# Refining a minibinder against a Haplochromini Ig-like protein

The target is an Ig-like domain-containing protein from Haplochromini, possibly a single domain of it.

Target sequence: MEVKDGEESIQLPFKSTGDLPDDIRVKWWRDDPEPMVMVHVYQNKSDQPDKQDEEYRGRTETSKKLLETGNLSLTLKHPTVSDTGRYRCRVDSRNIWREKTVLLKVGDQVWPFAHSL

Starting binder sequence: MFEELLATTREAIVVLNSDEDGEYKISHLSFKIKKGHRAVGQEEHIPVLKELMEQLRKAKSLDEFLAVKKEYAGKVQEMLDALEAVYAEIKAAQ

All structures and binding outcomes here are computed predictions, with no affinity measurements behind them.

## The target's arginines and W97

Step 1 changes the binder's E to K at position 23, and the design ranks far lower. E23, in helix 2, forms salt bridges with target R88 and R90, while lying near target E99. With lysine, no reliable complex is predicted. The likely cause is that reversing the charge turns attraction to both arginines into repulsion.

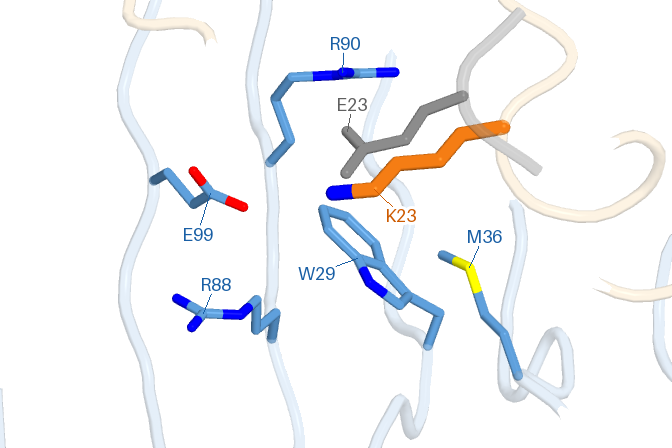
E to K at position 23, with the old side chain gray, the new one orange, and target residues including R88, R90 and E99 blue. Dashes in these pictures mark polar contacts in a single prediction; the description keeps to bonds found in a majority of the models.

Step 2 returns to the starting design with R to W at position 57 and S to L at position 61, a pair predicted to be very harmful. Binder R57, in helix 3, rests against target R86 and R88, while the binder's loop residue S61 grazes target W97. The variant has no dependable placement on the target, and either hydrophobic replacement could be responsible.

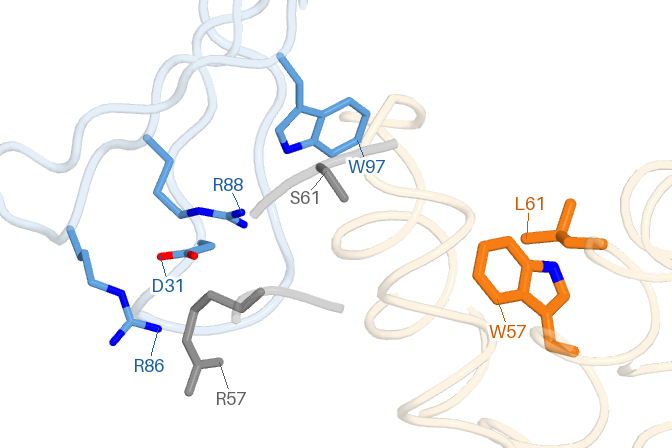
R to W at position 57 and S to L at position 61, overlaid on the earlier pose, with target D31, R86, R88 and W97.

Step 3, S to F at position 61 alone, is predicted to diminish binding greatly. Phenylalanine could in principle stack on target W97, but the bound arrangement becomes uncertain. The loop may need a small or polar residue here, which would also fit the result with leucine.

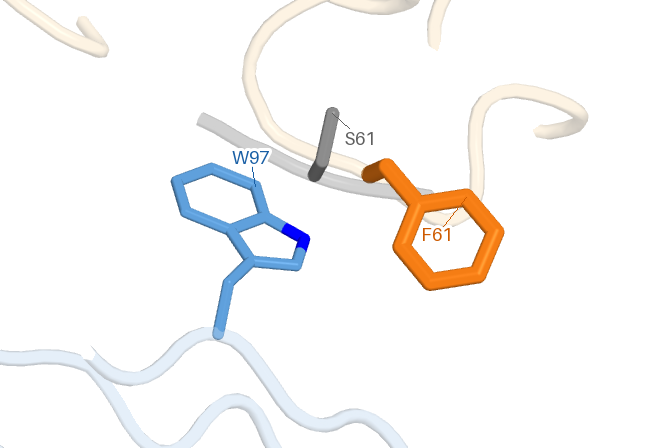
S to F at position 61, beside target W97.

In step 4, K to Q at position 60 is predicted to be harmless but brings no gain. Either residue only brushes target W97, suggesting that this loop charge matters little. The starting design remains the running best.

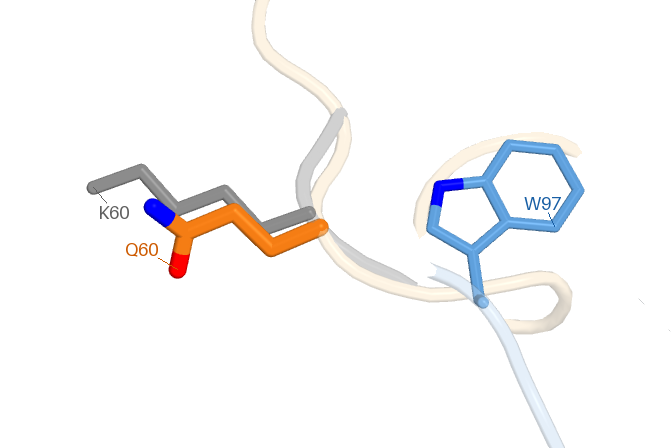
K to Q at position 60, beside target W97.

## Binder positions outside the contact face

Step 5, E in place of lysine through a change of K to E at position 25, is predicted to boost binding and gives a new running best. Neither side chain at this helix 2 position contacts the target steadily, though binder H28 gains packing against target M36. The benefit may come from that adjustment, or from longer-range attraction to a target face rich in arginine.

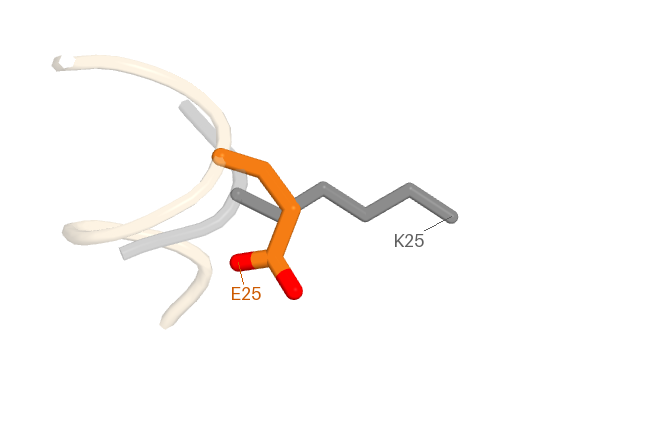
K to E at position 25, with no target residue near enough to show.

Step 6 combines G to D at position 22 with K to D at position 50 and ranks higher, so both are carried forward. Position 22, in the loop before helix 2, and position 50, in helix 3, lack steady target contacts before and after. A more negative binder may again suit the positive site, but neither change can be credited alone.

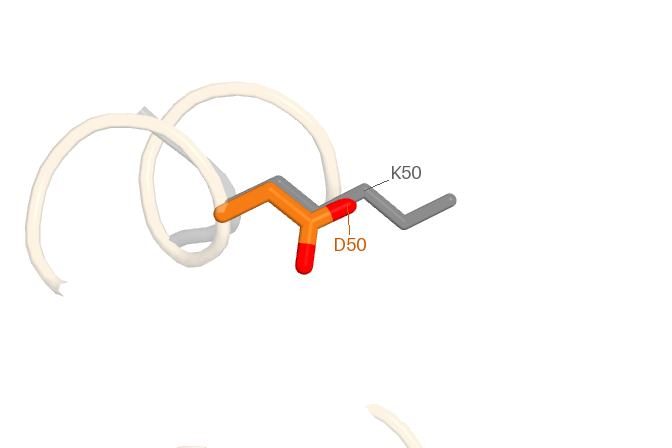
K to D at position 50, with no target residue within drawing range.

## Around target R88 and M36

With R to Q at position 57, step 7 is predicted to bind more weakly than the running best. Glutamine removes a like-charge pairing with target R86 and still touches target R88, but loses the packing on R86. Arginines can stack their flat guanidinium groups, so that packing plausibly outweighs the repulsion. Removing positive charge does not always help.

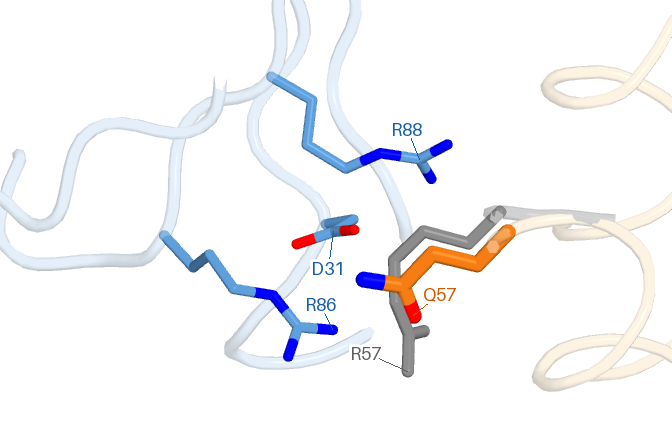
R to Q at position 57, with target D31, R86 and R88.

Step 8 pairs S to Q at position 27 with R to Q at position 57 and is computed to be strongly unfavorable. In the running best, binder S27 sits against target M36 and binder R57 against the target arginines. The variant yields no trustworthy complex. Since Q57 alone costs less, Q27 appears to add harm, perhaps by fitting poorly where serine sits.

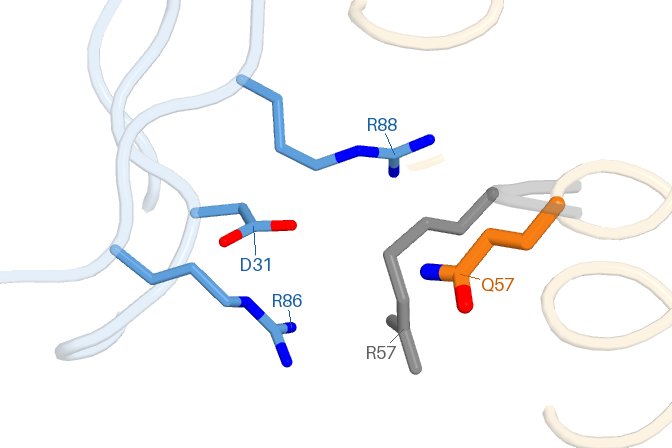
R to Q at position 57, near target D31, R86 and R88.

Step 9 makes Y to I at position 24 and A to G at position 59, and ranks far lower. Binder Y24 lies across target M36, V37 and M38 and hydrogen-bonds to target D53, while the backbone of binder A59 hydrogen-bonds to target W97. The variant cannot be placed with confidence. Isoleucine lacks the ring and hydroxyl, and glycine may loosen the loop, but their effects are not separated.

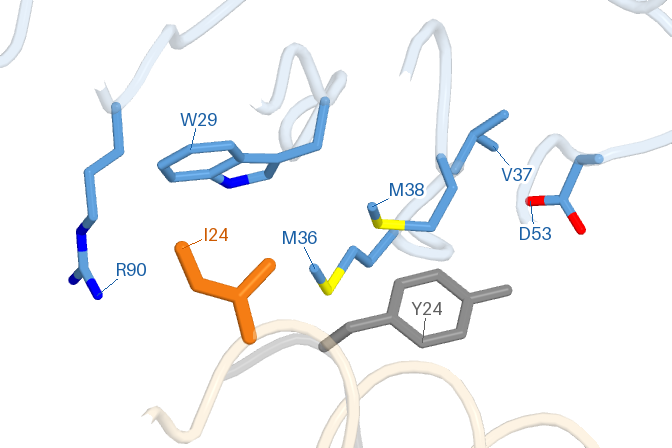
Y to I at position 24, with target residues including M36, V37, M38 and D53.

In step 10, Y to K at position 24 is predicted to be very harmful by itself, again leaving no convincing complex. Lysine could in principle pair with target D53, but offers no broad ring to the methionines and valine. Tyrosine's combination of packing and hydrogen bonding seems to be what this spot needs.

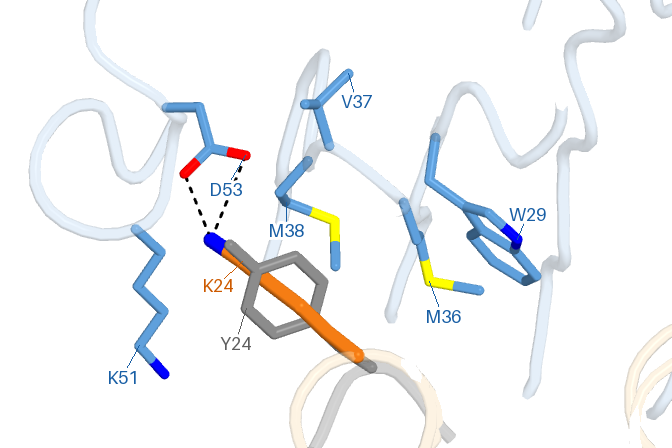
Y to K at position 24, with target residues including M36, M38, K51 and D53.

## Binder helix 4 and the periphery

Step 11, H to L at position 37 with F to L at position 65, is predicted to bind more tightly and becomes the running best. Position 37, in helix 2, has no steady target contact with either residue. In helix 4, L65 leans on target W97 as F65 does, so an aromatic ring seems unnecessary there. Binder E23 also loses its close approach to target E99, which may ease repulsion. Which change helps is unresolved.

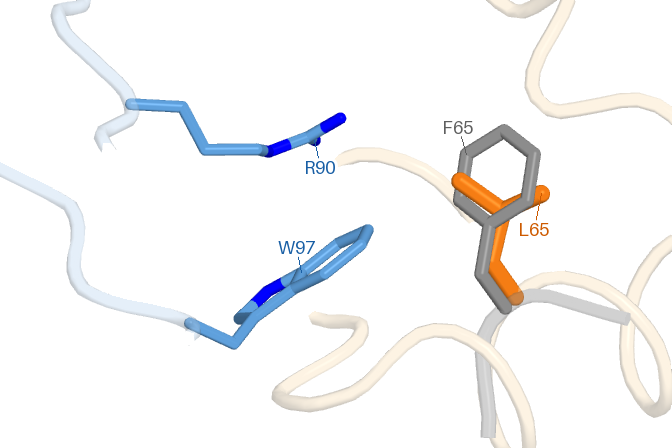
F to L at position 65, with target R90 and W97.

Step 12 introduces A to E at position 7 and L to F at position 62, ranks about level, and is not kept. Position 7, in helix 1, stays out of steady contact, and F62 meets target W97 just as L62 does. In this pairing, the larger ring offers no evident advantage.

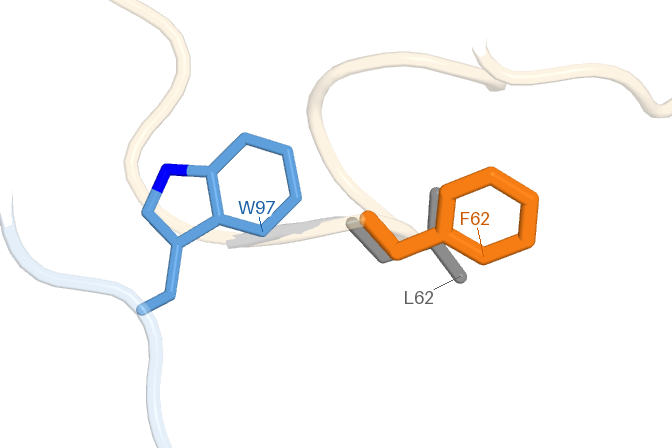
L to F at position 62, beside target W97.

In step 13, T to S at position 9 and E to Q at position 44 are together predicted to be harmless. These positions, in helices 1 and 3, have no lasting target contact in either design, which fits the neutral result. The running best stands.

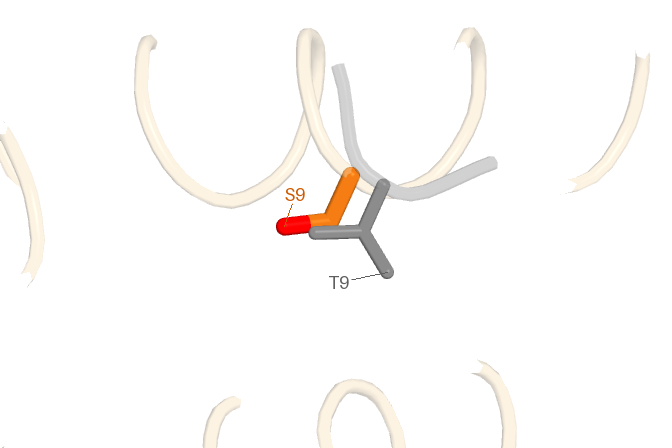
T to S at position 9, with no target residue close enough to appear.

## Binder helix 2 and the loop before it

Step 14, S to N at position 27 with F to V at position 31, is predicted to diminish binding. N27 keeps the packing on target M36 and adds hydrogen bonds to that residue's backbone and to target E34. V31, like F31, touches target E34 and P35. However, binder D21 loses its salt bridge to target R25. That loss, or valine's smaller surface, may outweigh the new bonds, though neither change is tested alone.

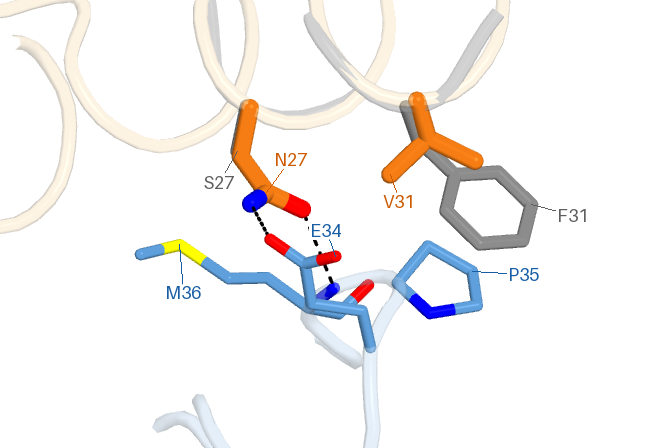
S to N at position 27 and F to V at position 31, with target E34, P35 and M36.

Step 15 combines K to Y at position 32 with L to F at position 62 and ranks far lower. Position 32 has no steady target partner either way, and position 62 still rests on target W97, so these contacts do not explain the drop. F62 is tolerated in step 12, which points to Y32 or to the combination.

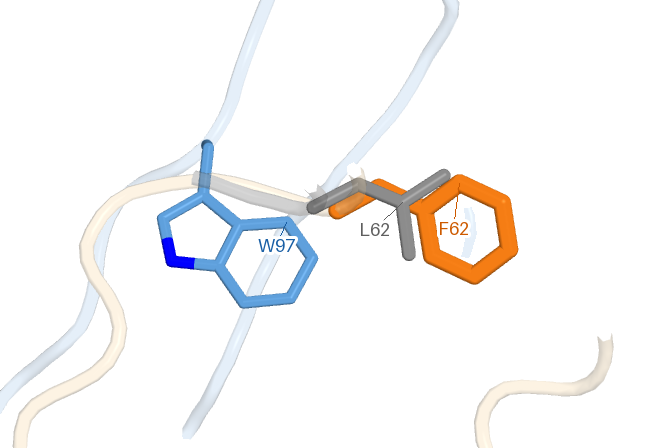
L to F at position 62, shown with target W97.

Step 16 isolates K to Y at position 32, which is computed to be unfavorable, though less so than the pair. Tyrosine gains no steady target contact. Binder E23 comes close to target E99 again, while binder D50 loses a similar like-charge approach to target E34. This hints at a shift in the binder's seating without clearly explaining the loss. The comparison suggests that F62 adds a cost when Y32 is present.

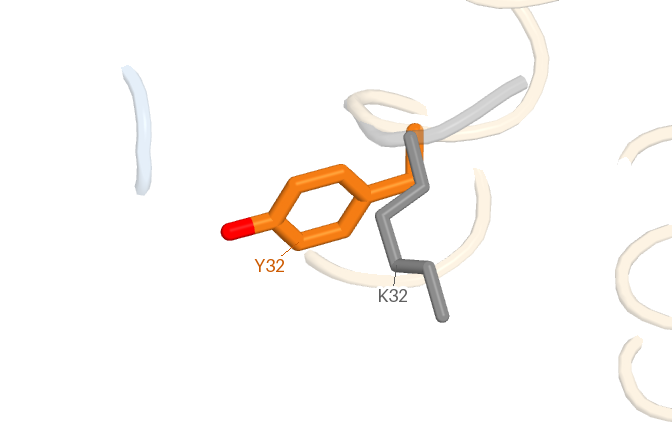
K to Y at position 32, with no target residue near enough to draw.

Step 17, D to N at position 19, is computed to be neutral and is not adopted. Neither residue in this loop engages the target steadily, so apparently not every negative charge on the binder counts.

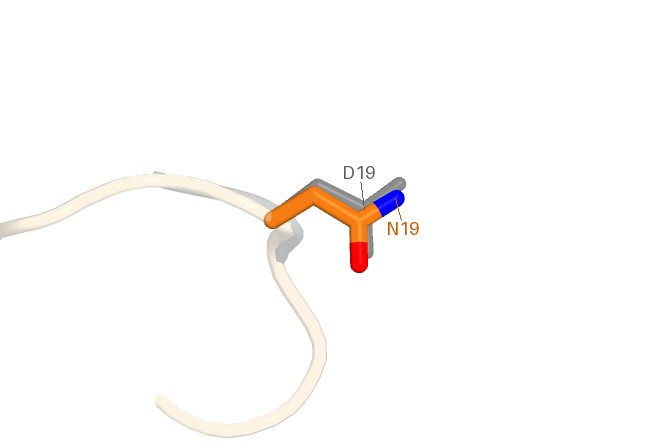
D to N at position 19, with no target residue in range.

## The interface as a whole

The overall best is the design from step 11, which ranks far higher than the start and has a confidently predicted interface. It carries G to D at position 22, K to E at position 25, H to L at position 37, K to D at position 50 and F to L at position 65.

Final binder sequence: MFEELLATTREAIVVLNSDEDDEYEISHLSFKIKKGLRAVGQEEHIPVLDELMEQLRKAKSLDELLAVKKEYAGKVQEMLDALEAVYAEIKAAQ

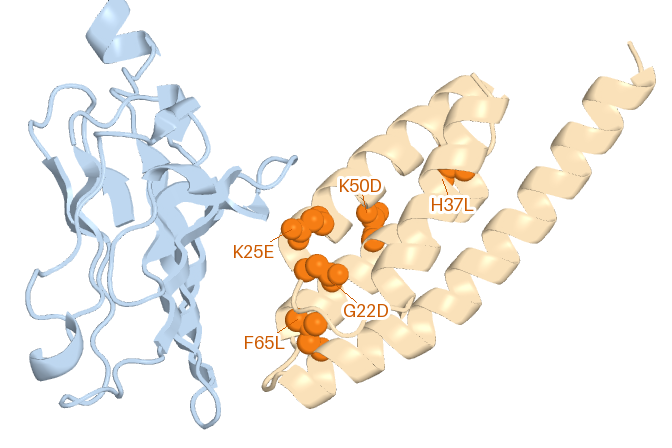
The final complex, with the target pale blue, the binder pale orange and side chains that differ from the start as orange spheres.

The predictions favor a binder that meets the target's positive patch with acidic side chains: D21 for target R25, K27 and R90, and E23 for target R88 and R90. Along helix 2, they favor tyrosine at 24, covering target M36 to M38 and reaching D53, and a small serine at 27. Binder H28 and F31 supply rings against target P35, and binder K34 pairs with target E34. Arginine at 57 suits target R86 and R88 despite its charge, while the A59 backbone and leucines at 62 and 65 hold target W97.

Outside the direct contacts, the predictions favor acidic residues at 25 and, taken together, at 22 and 50. They disfavor lysine at 23 or 24, glutamine at 57, a bulky hydrophobic residue at 61 and tyrosine at 32, especially alongside phenylalanine at 62.